Designing a minibinder against dTTP/UTP pyrophosphatase

The target is dTTP/UTP pyrophosphatase from Gammaproteobacteria. Its binding site consists of a helix bearing both charged and nonpolar side chains, plus neighboring loops. All structures and outcomes here are computed, not measured, so real binding may differ.

Target sequence: MFHDAHEFPPVCLASGSPRRRELLAQLGVLFEVHPVTLDETPVAGEAPLAYVKRLACQKARIGHAMFEGRFPVVIGADTAVIHKKRIFGKPKNQQEAYEMLAALSGEVHETYSAIAVTGRAGLQVAVSKTKVKFRVLRDEEIQRYWQTGEPQDKAGAYAIQGFAASFIQDIQGSYSGVMGLPLYETSRLLNVQGVPLWNQETAC

Starting binder: QFDKAYYERRFRKKFYEDYREIRAENPGASEEELLQKLAERFAKYIEAYLANQGDEEDDPEFENFLFNLMALFVRELRAELDQ

The predicted pose of the binder on its target:
């Protein structure tokens, strides 16, 4: 459902992720980036799905409270790499990145991306789950990959759209969800809030 | 059905208690930094409160009301700080 773009205020993207900014721009949404920070520590015993949904919702609700006067619609998002019930966060150092990639090597893992959108319809939430299959990675190539800098700021120590594309044999689900913003789910939730899509003059 | 005036008074009291604590914990922080930390702490309080209501209290209207109170309180506090 399309809405008249020139009469709708910009959306607030409550995320500092450059990938999410690029993806949201791909939908032709008028938006501004206003990152929200919060404690991303998992709650004891929290299931990975509950974790990503909680963080996405908190980011959206905090952004709503901070910016509601300027931005009636706020987007929060969170992404986790999940393998054998373990959440793989951003690596703290080279050793941790090696351990993550070695664990994912030759395996199928999942990426959960949650999207939460506040607006006149209240908070709306969706989750995208994608299975990602890695080929077997050699130890020396994992070490070389770290030296590129690409893994240093990424959940699971990899970026599907970068050099790590050569690790990935197959995905089942959403490519944009693996990147950090599931575009199908995002478009549906924005439509519920009345946000126009496909604006041809959008700025990044 | 809930008493909006009661909840506004109750949650306003908690909001300003949280503000005083955050201000004391963060000397030298900017107005925006304080409001960000406050919104995070207060959002956690609202979520914990809603979780303790049980399944018969899962009311989207009530949930939205509480989070709209947070937005109201942030707006009011920001206006006070800008004076």

The binder meets this site with its second and third helices. Each round mutates the current lead, initially the starting binder. Residues belong to the binder unless identified as the target's.

What does E32R+A39S do? Glu32 grazes target Met66 and Phe67, and Ala39 rests on that methionine. Predicted binding is weaker. Arg32 stays peripheral, while Ser39 only brushes target Ile62, Ala65 and Met66, a nonpolar patch that may suit a hydroxyl poorly.

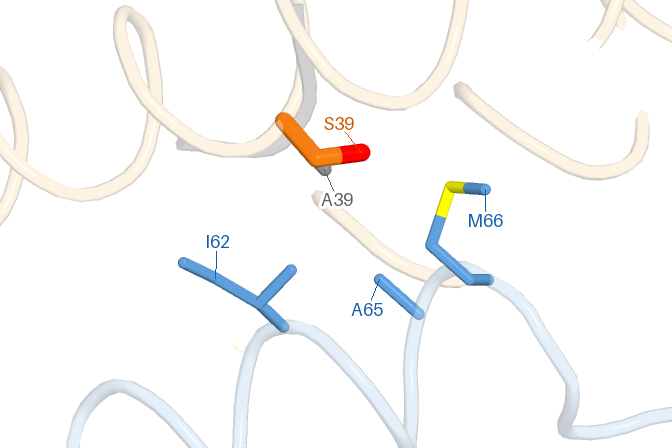
A39S, old side chain gray and new orange, with target Ile62, Ala65 and Met66 in blue. The close-ups each come from a single predicted structure, whose polar contacts are dashed; a bond that most other predictions lack is treated as absent in the text.

How does N68D fare, given Asn68's hydrogen bond to target His64? Predicted binding is about unchanged, so the lead stays. Asp68 hardly reaches the histidine, suggesting that this bond contributes little.

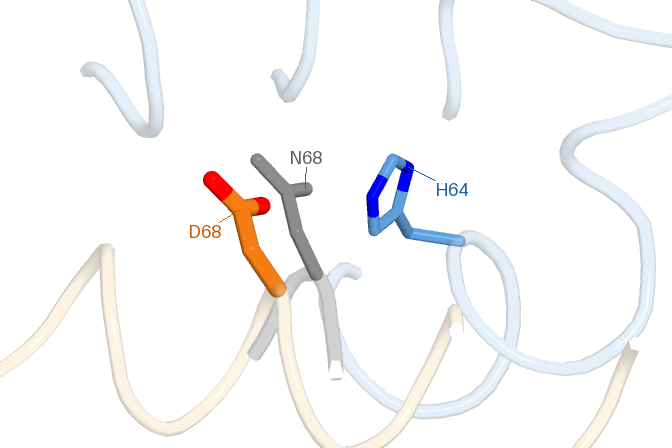
N68D beside target His64.

What about E40D+F67H? Glu40 lies against target Leu38 and Ile62 and hydrogen-bonds to the backbone of target Asp39, while Phe67 leans on target Arg61. The pair is predicted to bind worse. Both positions keep their contacts and His67 adds a hydrogen bond to the arginine, but Glu47 leaves target Gln58, possibly explaining the cost.

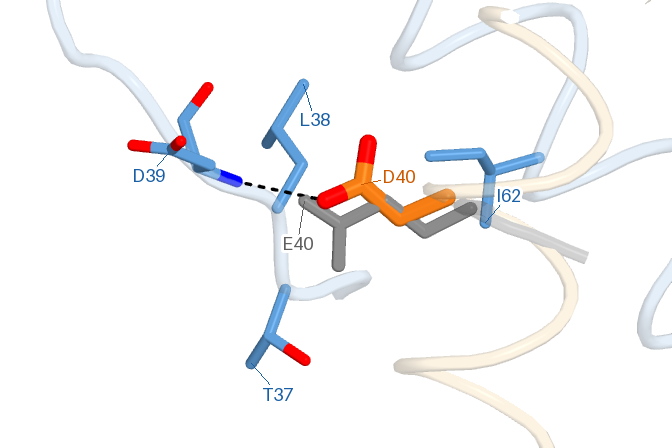
E40D with target Thr37, Leu38, Asp39 and Ile62.

What happens with A71Q+V74A, where both original residues contact target Ala65? Predicted binding is much weaker, and the binder cannot be placed reliably. Shrinking Val74 may remove useful packing, or glutamine may crowd position 71.

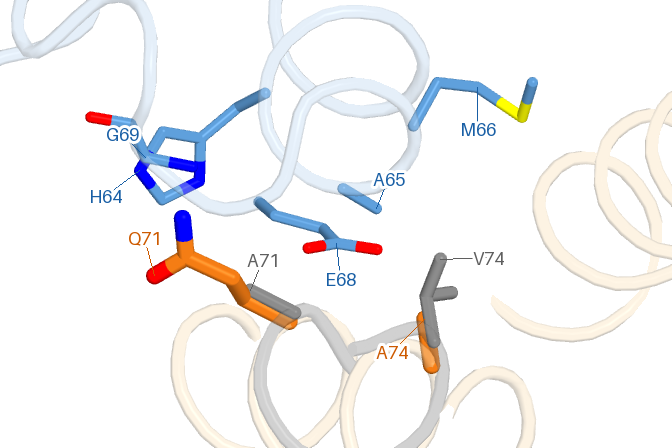
A71Q+V74A near target His64, Ala65, Met66 and Glu68.

Does N64Y matter, when Asn64 only skims target Arg61, Gly122 and Leu123? The variant is level by the score and is not kept. Tyr64 reaches target Gly119 and Arg120, but Arg75 loses its salt bridge to target Glu68, among other shifts that may cancel out.

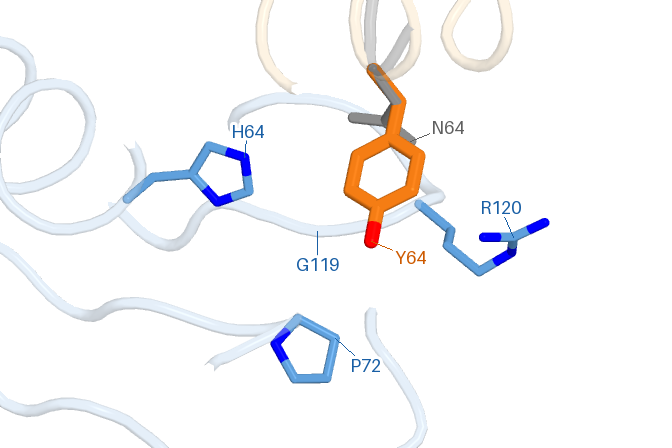
N64Y near target Gly119 and Arg120, with the old binder overlaid on the new pose.

What follows from L35V+N68L? Leu35 touches target Met66, and Asn68 bonds to target His64. The pair is predicted to impair binding greatly. Val35 keeps its contact, but Leu68 cannot make the hydrogen bond. Gln36 and Ala39 also lose their holds on target Thr37 and Met66, so the second helix may sit less well.

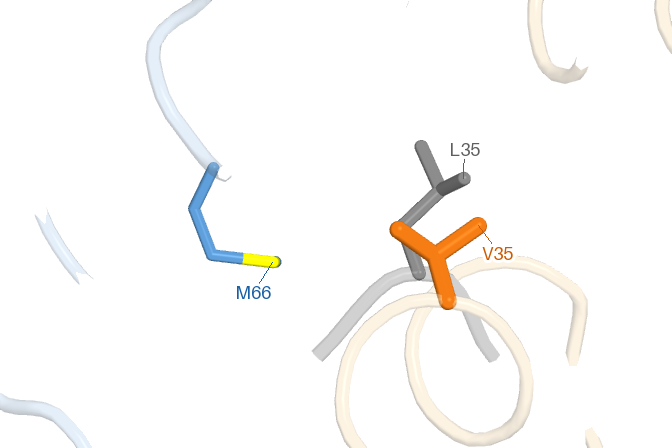
L35V beside target Met66.

And N64D, at the asparagine lying loosely by target Arg61? It is predicted to improve binding and becomes the current lead. Asp64 forms a salt bridge with that arginine. The added negative charge is the likely reason, since the side chain hardly changes size.

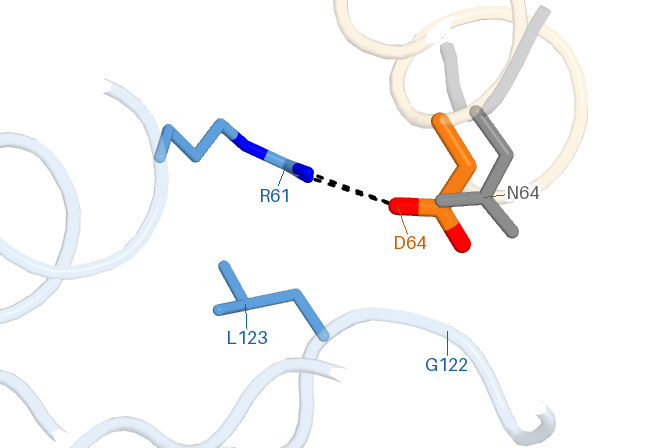
N64D with target Arg61, Gly122 and Leu123.

How does E32T+A43P compare? Glu32 sits at the rim by target Met66, and Ala43 meets target Ile62. The variant is far inferior by the score, with no dependable bound arrangement. Proline lacks the backbone hydrogen a helix needs and plausibly distorts this one, though it is not tested alone.

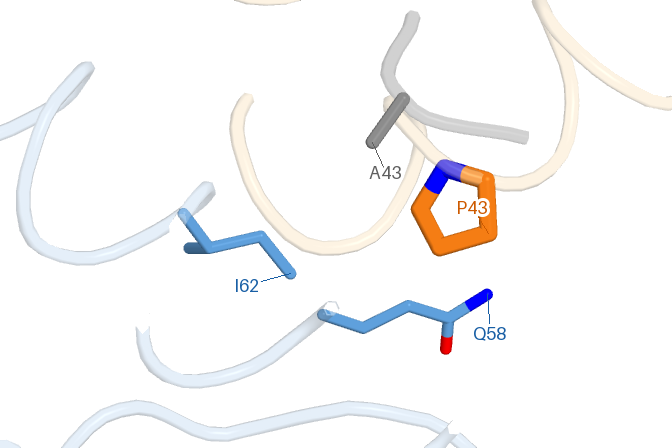
A43P near target Gln58 and Ile62.

What comes of F67L, replacing the ring against target Arg61? Predicted binding is much weaker. Leu67 contacts target Arg61 and His64, but Asp64's salt bridge and Ala71's packing disappear. A flat aromatic face may position the arginine better than a branched side chain does.

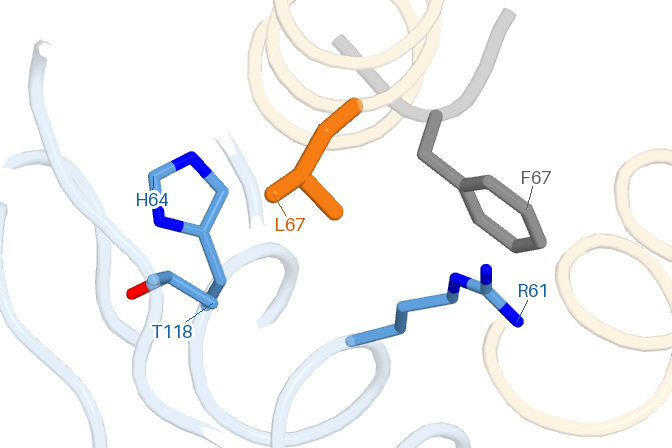
F67L with target Arg61, His64 and Thr118.

What of N68S+A71G, at residues touching target His64 and Ala65 respectively? This round is predicted to impair binding sharply. Ser68 finds no lasting partner, Gly71 scarcely meets the target, and Val74 slips off target Ala65. Glycine may cost both packing and helix stability.

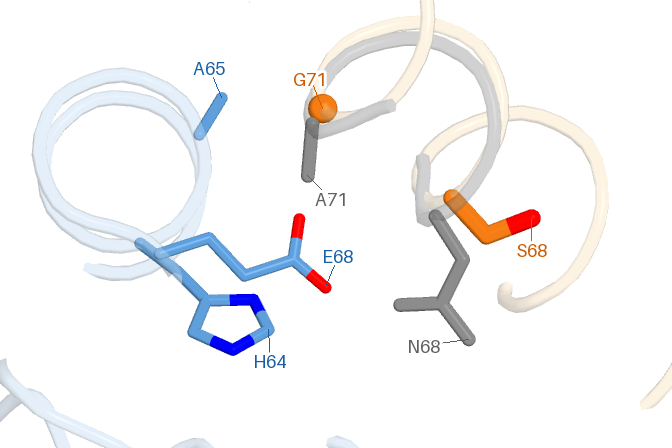
N68S+A71G near target His64, Ala65 and Glu68.

How does F67E do, exchanging the ring on target Arg61 for an acid? It is predicted to bind far worse, and no reliable placement emerges. Opposite charge apparently cannot substitute for the phenyl ring's broad surface.

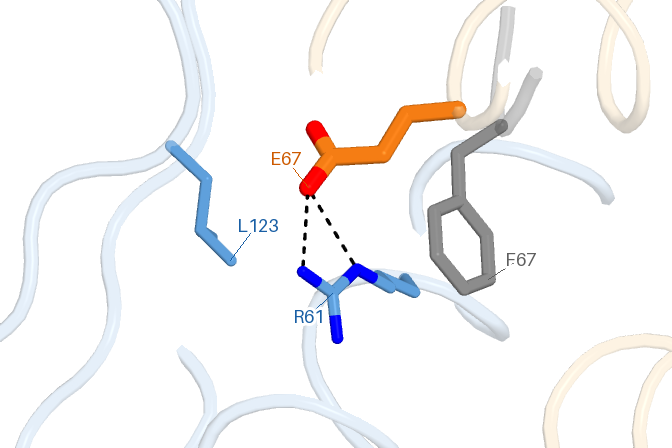
F67E with target Arg61 and Leu123.

What is the effect of A43V+N68D? Ala43 contacts target Ile62, and Asn68 bonds to target His64. Predicted binding is stronger, and both mutations join the current lead. Val43 spans target Gln58, Arg61 and Ile62, while Asp68 retains the hydrogen bond here. Since N68D alone was neutral earlier, valine's wider packing probably supplies the gain.

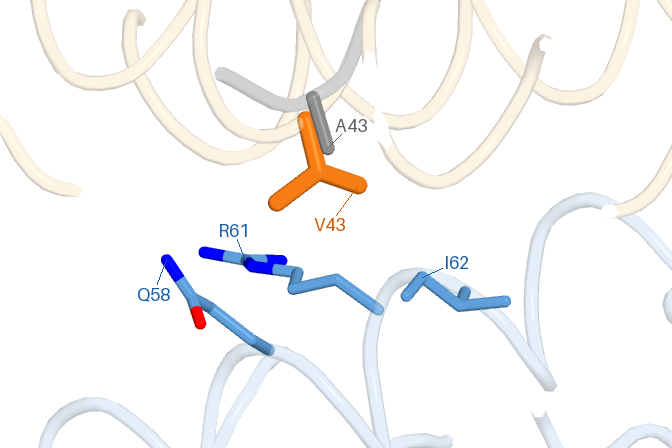
A43V with target Gln58, Arg61 and Ile62.

Where does V43I+E63L take the design? Val43 holds the contacts just described, and Glu63 forms a salt bridge with target Arg61. The pair is predicted to bind much worse. Ile43 keeps valine's partners, but Leu63 disengages and Asp64's salt bridge also goes. Lost charge pairing is the likelier cause, though isoleucine's bulk may contribute.

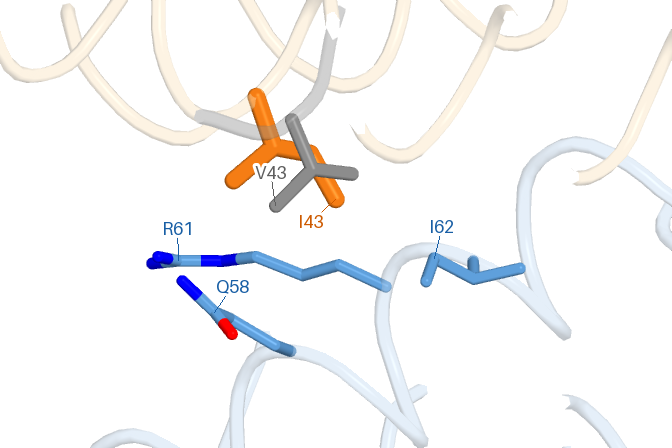
V43I with target Gln58, Arg61 and Ile62.

What does E32V+V74M bring? Glu32 brushes target Met66 and Phe67, and Val74 sits on target Ala65. The variant is inferior by the score. Val32 remains marginal and Met74 reaches target Ala65 and Met66, yet Gln36 loses its bond to target Thr37. The longer methionine may shift the binder.

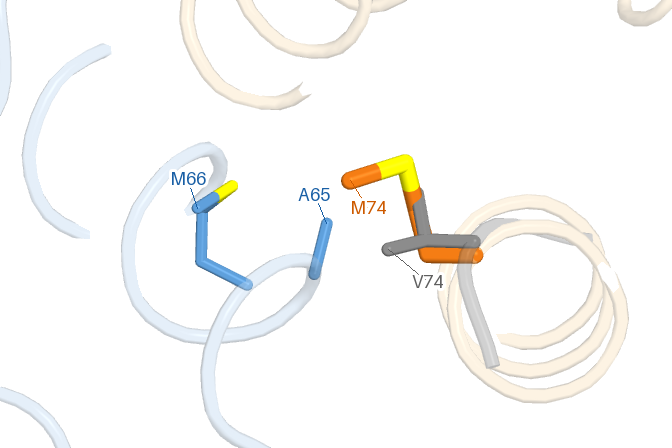
V74M beside target Ala65 and Met66.

How about Q36N+L72K? Gln36 touches target Val36 and bonds to the backbone of target Thr37, while Leu72 has no consistent target partner. The pair is superior by the score and becomes the current lead. Asn36 bonds to both backbone and side chain of target Thr37 and meets target Met66. Ala39 moves from that methionine to target Ile62, and Leu35's packing and Asp64's salt bridge lapse. The shorter amide probably fits the loop better, although Lys72, still out of contact, could help indirectly.

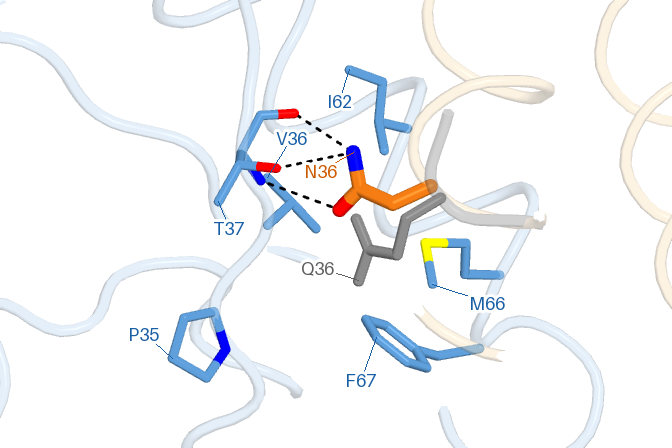
Q36N among target Val36, Thr37, Ile62 and Met66.

What results from E32R+A39P, with Glu32 grazing target Met66 and Ala39 against target Ile62? Predicted binding is far weaker. Arg32 makes no stable contact, Pro39 lies on target Met66, and Asn36 loses its bonds to target Thr37. Proline may bend the helix away from that loop.

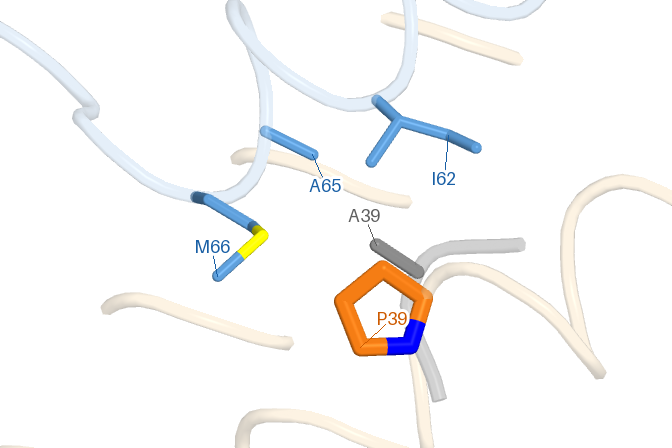
A39P with target Ile62, Ala65 and Met66.

How does E40R+D64L turn out? Glu40 bonds to the backbone of target Asp39, and Asp64 now just skirts target Arg61. The pair is predicted to bind much worse. Arg40 still lies on target Leu38 and Ile62 but lacks the backbone bond, and Leu64 makes only glancing contact. Losing that bond and the negative charge near target Arg61 may both matter.

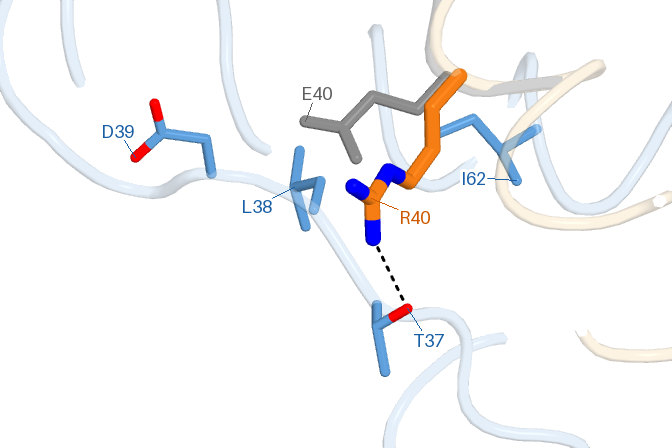
E40R with target Thr37, Leu38, Asp39 and Ile62.

What does E63R+A71Q change? Glu63 pairs with target Arg61, and Ala71 lightly touches target His64, Ala65 and Glu68. The variant is far inferior by the score. Gln71 packs against those residues and bonds to the histidine's backbone, but Arg63 puts positive charge beside target Arg61. Repulsion is a likely cause, although both variants containing Gln71 fare badly.

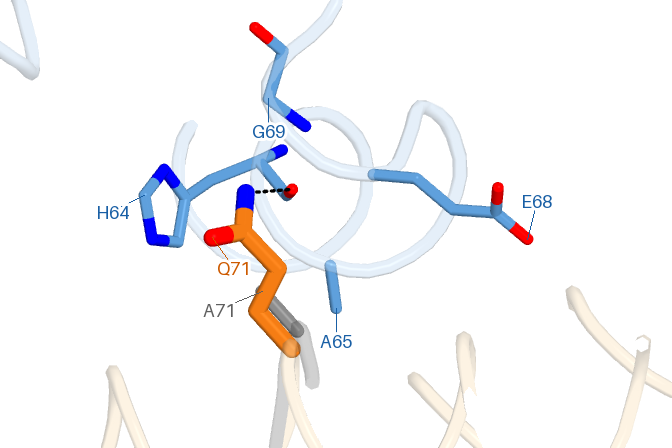
A71Q near target His64, Ala65, Glu68 and Gly69.

The best design carries Q36N+A43V+N64D+N68D+L72K. It is predicted to bind far better than the start, with a confidently modelled interface.

Final binder: QFDKAYYERRFRKKFYEDYREIRAENPGASEEELLNKLAERFVKYIEAYLANQGDEEDDPEFEDFLFDLMAKFVRELRAELDQ

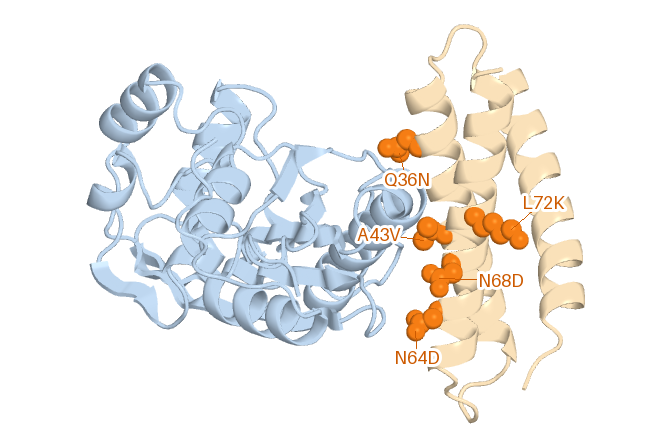
The final complex, target pale blue and binder pale orange, with mutated side chains as orange spheres.

On the binder's second helix, the predictions favor a short amide at 36 for target Thr37, alanine at 39 and valine at 43 against target Ile62, and glutamates at 40 and 47 for the target's Asp39 backbone and Gln58. On the third, they favor surrounding target Arg61 with phenylalanine at 67 and acids at 63 and 64, although Asp64's salt bridge comes and goes. Nonpolar Met70 and Val74 cover target Ala65, and either aspartate or asparagine at 68 suits target His64. Arg75 and Arg78, never varied, hold the target's Glu68 and Met66 backbone.

The predictions disfavor replacing the binder's Phe67. On the less direct evidence of paired mutations, they also argue against proline in the second helix, removing the acids at 40 or 63, and departing from alanine at 71 or valine at 74.